Q: The target is a CMP/dCMP-type deaminase domain-containing protein from the unclassified Parcubacteria group: MNKNRTARDFVIDIASRSPCRIRVAAVLSDNHGIFSWGWNHPAPDGSGVHAEEHAISRANRRRLKGSRLTVFGARRKNEAPVTARPCKDFCLLLALKYGIAVIEYGTKSGTWIVEKLGYVRAR

The starting nanobody, numbered sequentially, is: QVQLQESGGGLVQAGGSLRLSCAASGSTGSIDLAGWYRQAPGKQRELVAVIFKSSTVYADSVKGRFTISRDNAKNTVYLQMDSLRPEDTAVYYCNAELEYSVTEEYWGQGTQVTVSS

Predicted structure:
């Protein structure tokens, strides 16, 4: 089974849950399949919640270490993809904190970029 | 307020089948995203299956044996469980998010599935 393709298909669909002008969604998966997802949205206090943060906060914490985080973004008005790399200052740090091993994200050209997180620094 | 009611659980022999149903009541909208989770004694709740639009996702442990589906007219989600094994024994919970809910999720109270060897 191609688990990367399944996470990519689901994250694109789940982005439609976002109420934001730029819809972003994130999916967490491991060798046993998808186990969590999230999308960006406003918090009750008006601050923004990132898709990655939402997915991680809802996850079974035991499955985060060694997992893959798949992120996709698109403009709400025309569904045009945007480059959705997890931000350095928060979401990437959060992924590193929980031992997420791989991020992958969609680009504005419709391709995917894959980056290993724990290979060089986290060990 | 929205209430989710699971049904269809029970005792079954290994190799048997069960069909779980989860009906939403008190709702003004359709089920948009829905799933089934399970929790065995002493374990954390785990995802079994989810359905959103045309996308379905299954835990590897149930893929090929379980099928999630929904009937939008009845505002109901189903889990067909075939080739049941003793390790499938758990309380099964329905989870749903409705069209007008951004982050509000609803949970059922659970239905027991027991698979005897």

Where do they meet?

A: The site includes a target helix bearing F10, D13, I14, S16 and R17, and strands bearing W37, W39 and H41. The nanobody reaches it with all three CDR loops and some framework. Structures and outcomes here are computed predictions, not measurements. Each variant is compared with its parent, the best design so far.

Q: What does L33E/F52M do?

A: It scores far below the parent. The binder's L33 lies against target I14 and W37, and its F52 covers D13, I14 and R17. The variant has no reliable pose. A charge on that hydrophobic patch may be costly, but either edit could be responsible.

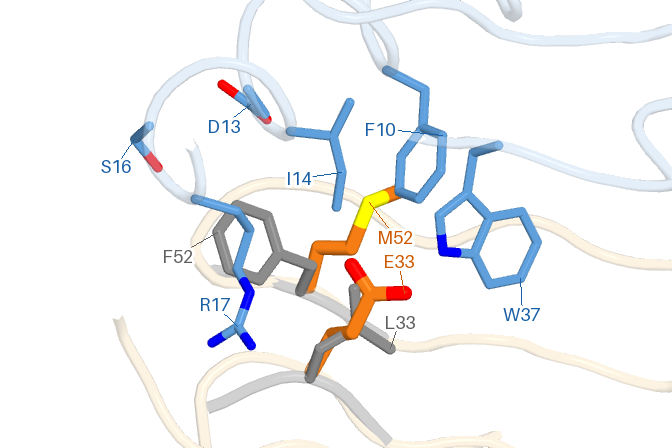
L33E/F52M overlaid on the parent's pose near target I14, R17 and W37, with old side chains gray, new ones orange and target residues blue. The close-ups each come from a single predicted structure, whose polar contacts are dashed; a bond that most other predictions lack is treated as absent in the text.

Q: And L33D/L98V?

A: Computed binding drops sharply, and the pose is uncertain. The binder's L98 only grazes target R17, so the likelier cause is short, charged aspartate replacing leucine beside I14 and W37.

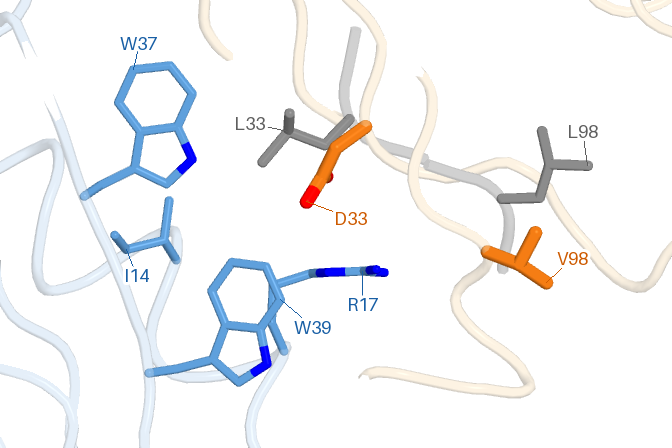
L33D/L98V near target I14, R17, W37 and W39.

Q: What about K53I in CDR2?

A: It is predicted to be harmful. The binder's lysine hydrogen-bonds to target S16, which an isoleucine side chain cannot do. That may explain the result, though the variant's placement is unclear.

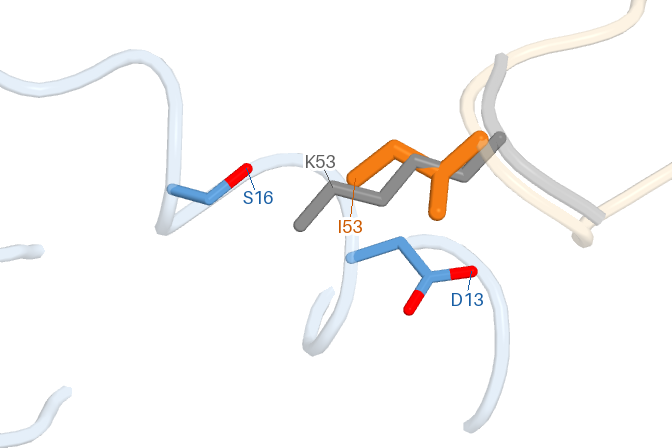
K53I beside target D13 and S16.

Q: How does L33Y/E105K fare?

A: The modelled interaction gets much weaker, with no dependable pose. Tyrosine may crowd target I14 and W37, while lysine puts a like charge where the binder's E105 forms a salt bridge with target R58.

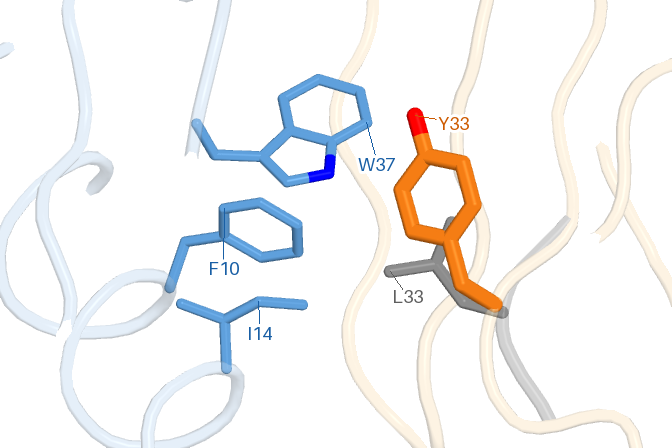
L33Y overlaid on the parent's pose near target F10, I14 and W37.

Q: And K53R/S101T?

A: Computed binding goes up, and this becomes the parent. The binder's R53 keeps the hydrogen bond to target S16, and T101 keeps the backbone bond to R17, while binder S55 loses touch with F10. Both edits preserve the local chemistry, but the contacts don't explain the gain.

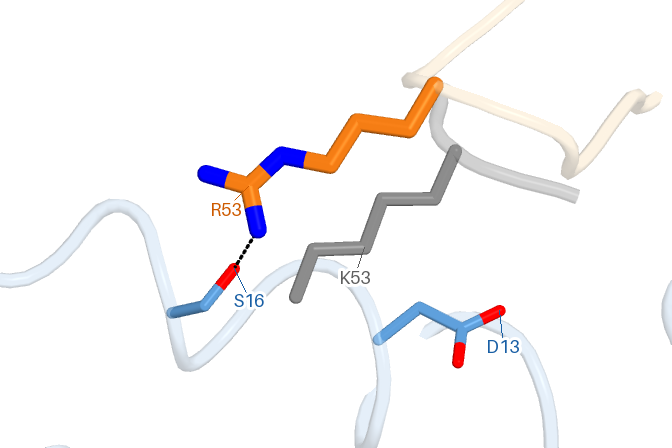
K53R beside target D13 and S16.

Q: What happens with L33F/T56Q?

A: It scores far below the new parent and cannot be placed reliably. There, binder L33 touches target I14, and T56 touches N2 and bonds to the backbone of K3 and R5. Phenylalanine is hydrophobic but may be too bulky, though T56Q could also contribute.

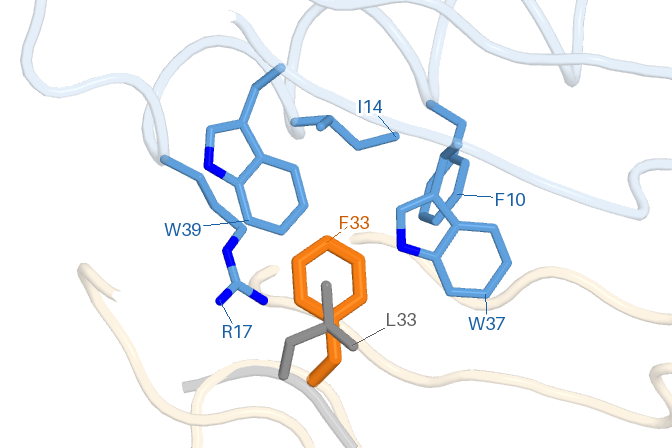
L33F near target F10, I14, W37 and W39.

Q: How about D32N/V57I?

A: The pair is predicted to be very harmful, and the pose is unresolved. Asparagine lacks the charge for binder D32's salt bridge with target R17. Isoleucine adds bulk where V57 already meets target F10 and I34. Either could matter.

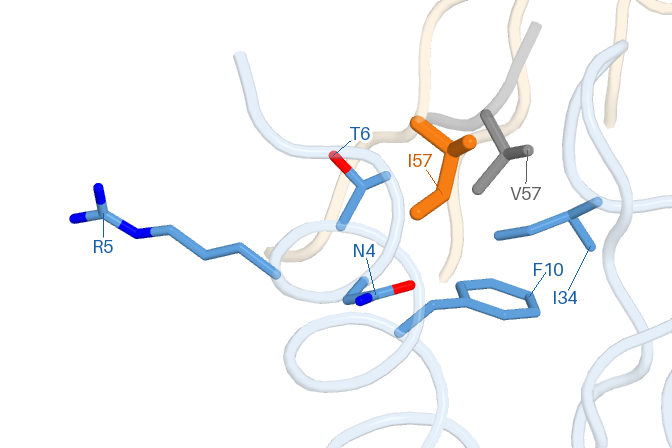
V57I near target R5, F10 and I34.

Q: And V50W/S54N?

A: Computed binding falls steeply, with no trustworthy pose. The binder's V50 rests against target W37, where a tryptophan may not fit. S54 has no consistent target contact, making it the less likely cause.

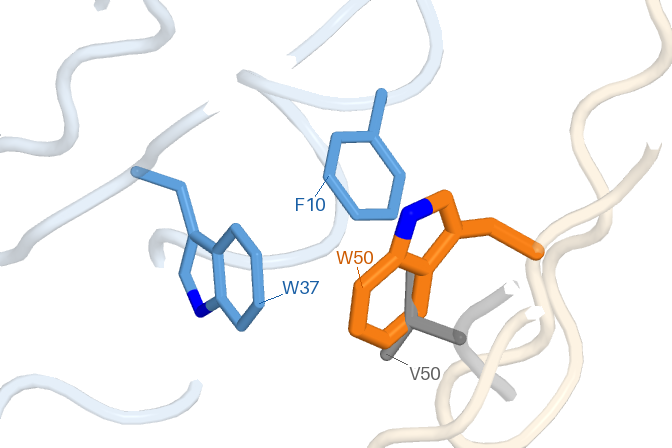
V50W near target F10 and W37.

Q: What does L98F in CDR3 do?

A: The modelled interaction gets stronger, so F98 is carried forward. Like the leucine, it bonds to target R17 through its backbone, and binder T101 gains a further hydrogen bond to R17. The ring may help indirectly, by settling the loop.

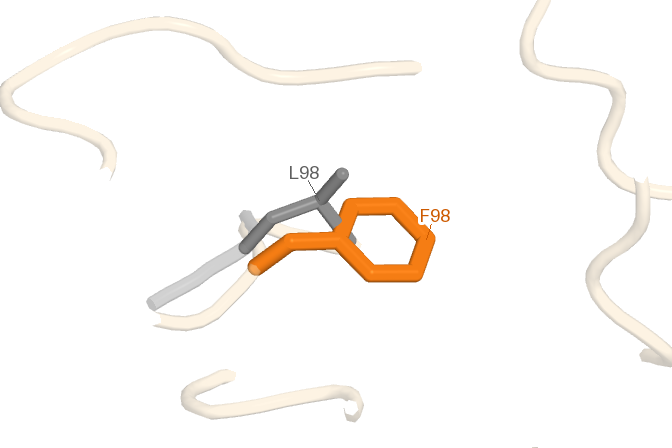
L98F, with no target residue close enough to be drawn.

Q: And S30R/T56I?

A: It scores about level with the parent, which stays. Binder position 30 has no lasting target contact either way. I56 lacks threonine's hydroxyl and loses the bond to target K3, but keeps the backbone bond to R5. The K3 bond therefore seems dispensable.

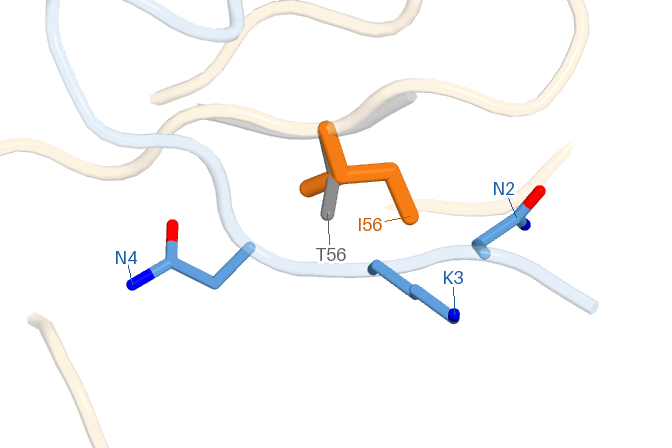
T56I near target N2, K3 and N4.

Q: What about F52M/T103R?

A: Computed binding goes down a long way. The binder's M52 still touches target D13, I14 and R17, and R103 adds H54 to its H41 contact, but binder V102 loses its backbone bond to R17. Flexible methionine may cover the helix less well than a ring, or arginine may displace CDR3.

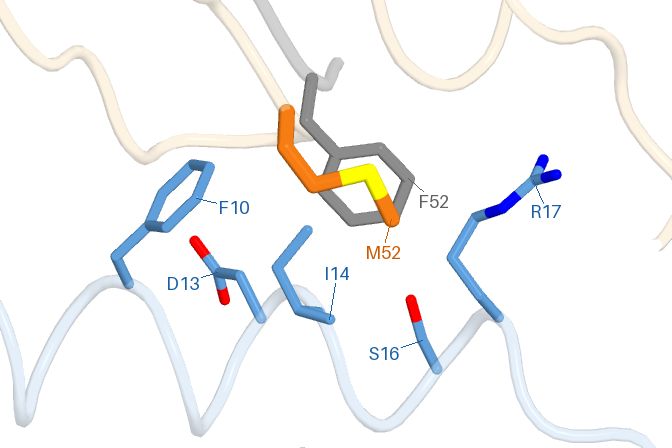
F52M near target D13, I14 and R17.

Q: How does T56I/Y100G fare?

A: It scores above the parent and replaces it. The binder's I56 no longer holds target K3 or R5, position 100 has no persistent contact before or after, and framework Q44 gains contact with target N60. Since T56I changes little alongside S30R, glycine may be easing the CDR3 turn, but no variant isolates it.

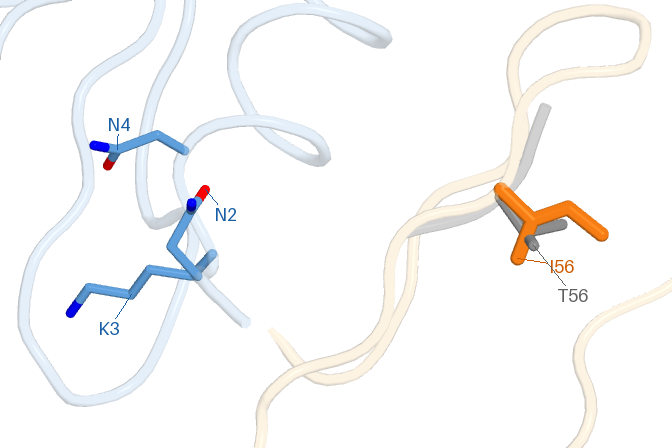
T56I near target N2, K3 and N4.

Q: And T101V/V102T?

A: The modelled interaction gets far weaker. The binder's V101 has no hydroxyl and keeps only its backbone bond to target R17. T102 retains P19 and W39 but loses H41 and its own bond to R17. Binder F98 gains a backbone bond to R17, while L33 leaves W39 and S55 loses its snug contact with D13. The shapes hardly change, so the hydroxyl's position probably matters.

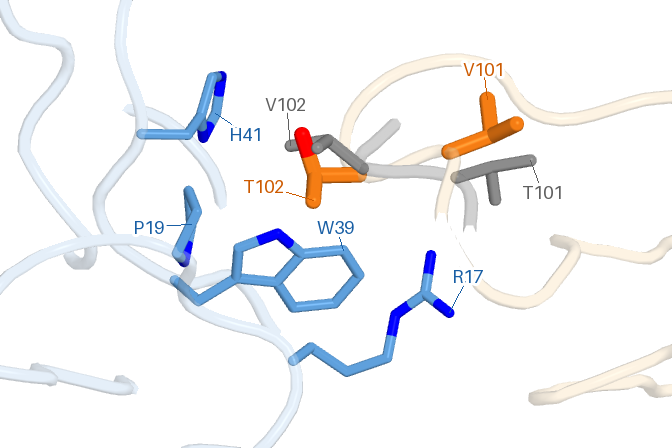
T101V/V102T near target R17, P19, W39 and H41.

Q: What does F52L do?

A: This single edit is predicted to be very harmful. The binder's leucine still touches target D13 and I14 but no longer R17, and binder L33 loses I14. A flat aromatic ring probably spans the helix and lies against arginine in a way leucine cannot.

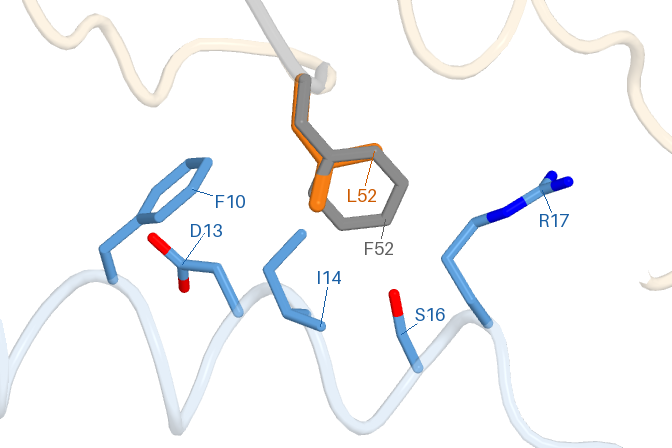
F52L near target D13, I14 and R17.

Q: How about T101Q/T103N?

A: It scores far below the parent despite new bonds. The binder's N103 hydrogen-bonds to target H41 and H54, S55 bonds to R5, and E97 forms a salt bridge with R58. However, Q101 keeps only its backbone bond to R17, and V102 loses its bond there. The hold on R17 may matter more than the additions.

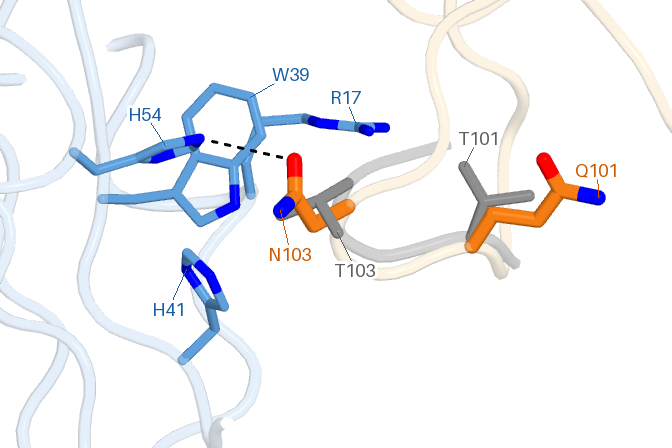
T101Q/T103N near target R17, H41 and H54.

Q: And F52V/R53K?

A: Computed binding goes down sharply. The binder's V52 touches target F10 instead of D13, I14 and R17, and K53 rests against D13 without bonding to S16. Binder S55 and E97 gain contacts with the helix, but L33 loses I14 and W39, and Q44 loses N60. Given F52L, removing the ring probably explains much of this.

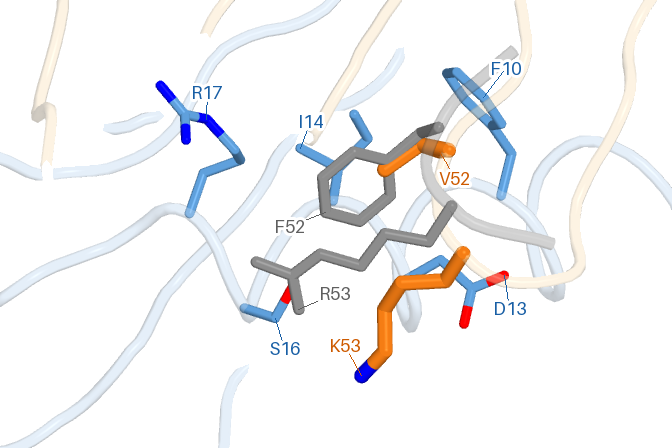
F52V/R53K near target F10, D13, S16 and R17.

Q: What happens with R53E/T101S?

A: The modelled interaction gets much weaker. The binder's E53 merely brushes target S16 and brings negative charge near D13, while S101 keeps only its backbone bond to R17. Binder L33 also loses W39, and new contacts from S55 to R5 and E97 to R17 apparently don't compensate. The two edits' effects cannot be separated.

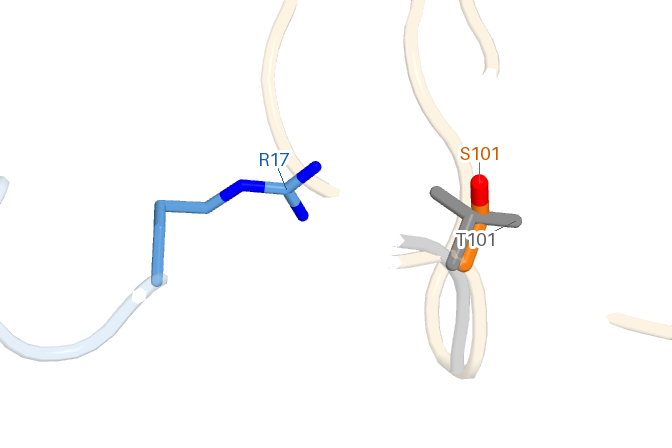
T101S beside target R17.

Q: Which design is best overall?

A: The one carrying K53R/T56I/L98F/Y100G/S101T. It scores far above the start, with a confidently predicted interface.

Its sequence is: QVQLQESGGGLVQAGGSLRLSCAASGSTGSIDLAGWYRQAPGKQRELVAVIFRSSIVYADSVKGRFTISRDNAKNTVYLQMDSLRPEDTAVYYCNAEFEGTVTEEYWGQGTQVTVSS

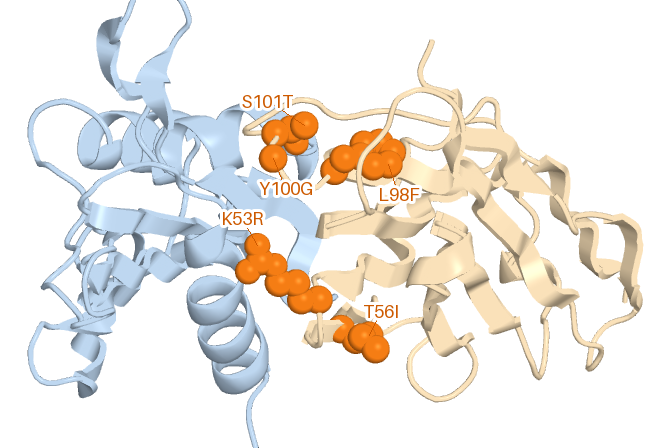
The final complex, with the target pale blue, the binder pale orange and side chains that differ from the start as orange spheres.

Q: What does this target want from a binder?

A: The predictions favor surrounding target R17 with acidic binder residues at 32 and 97, an aromatic ring at 52, and hydrogen bonds from T101 and the backbone of V102. They also favor F98 in that loop, arginine at 53 to bond with target S16, and an acid at 105 facing R58.

Over the target's hydrophobic F10, I14, I34, W37 and W39, they favor modest aliphatic side chains: the binder's L33, V50 and V57. Its V102 and T103 cover H41, with V102 also against P19. Binder positions 30 and 56 appear tolerant, and glycine suits 100.

They argue against losing the ring at 52 or putting isoleucine at 53. Less certainly, since the edits come in pairs, they disfavor charge or aromatic bulk at 33, bulk at 50, an acid at 53, and CDR3 changes that gain peripheral contacts at the expense of R17.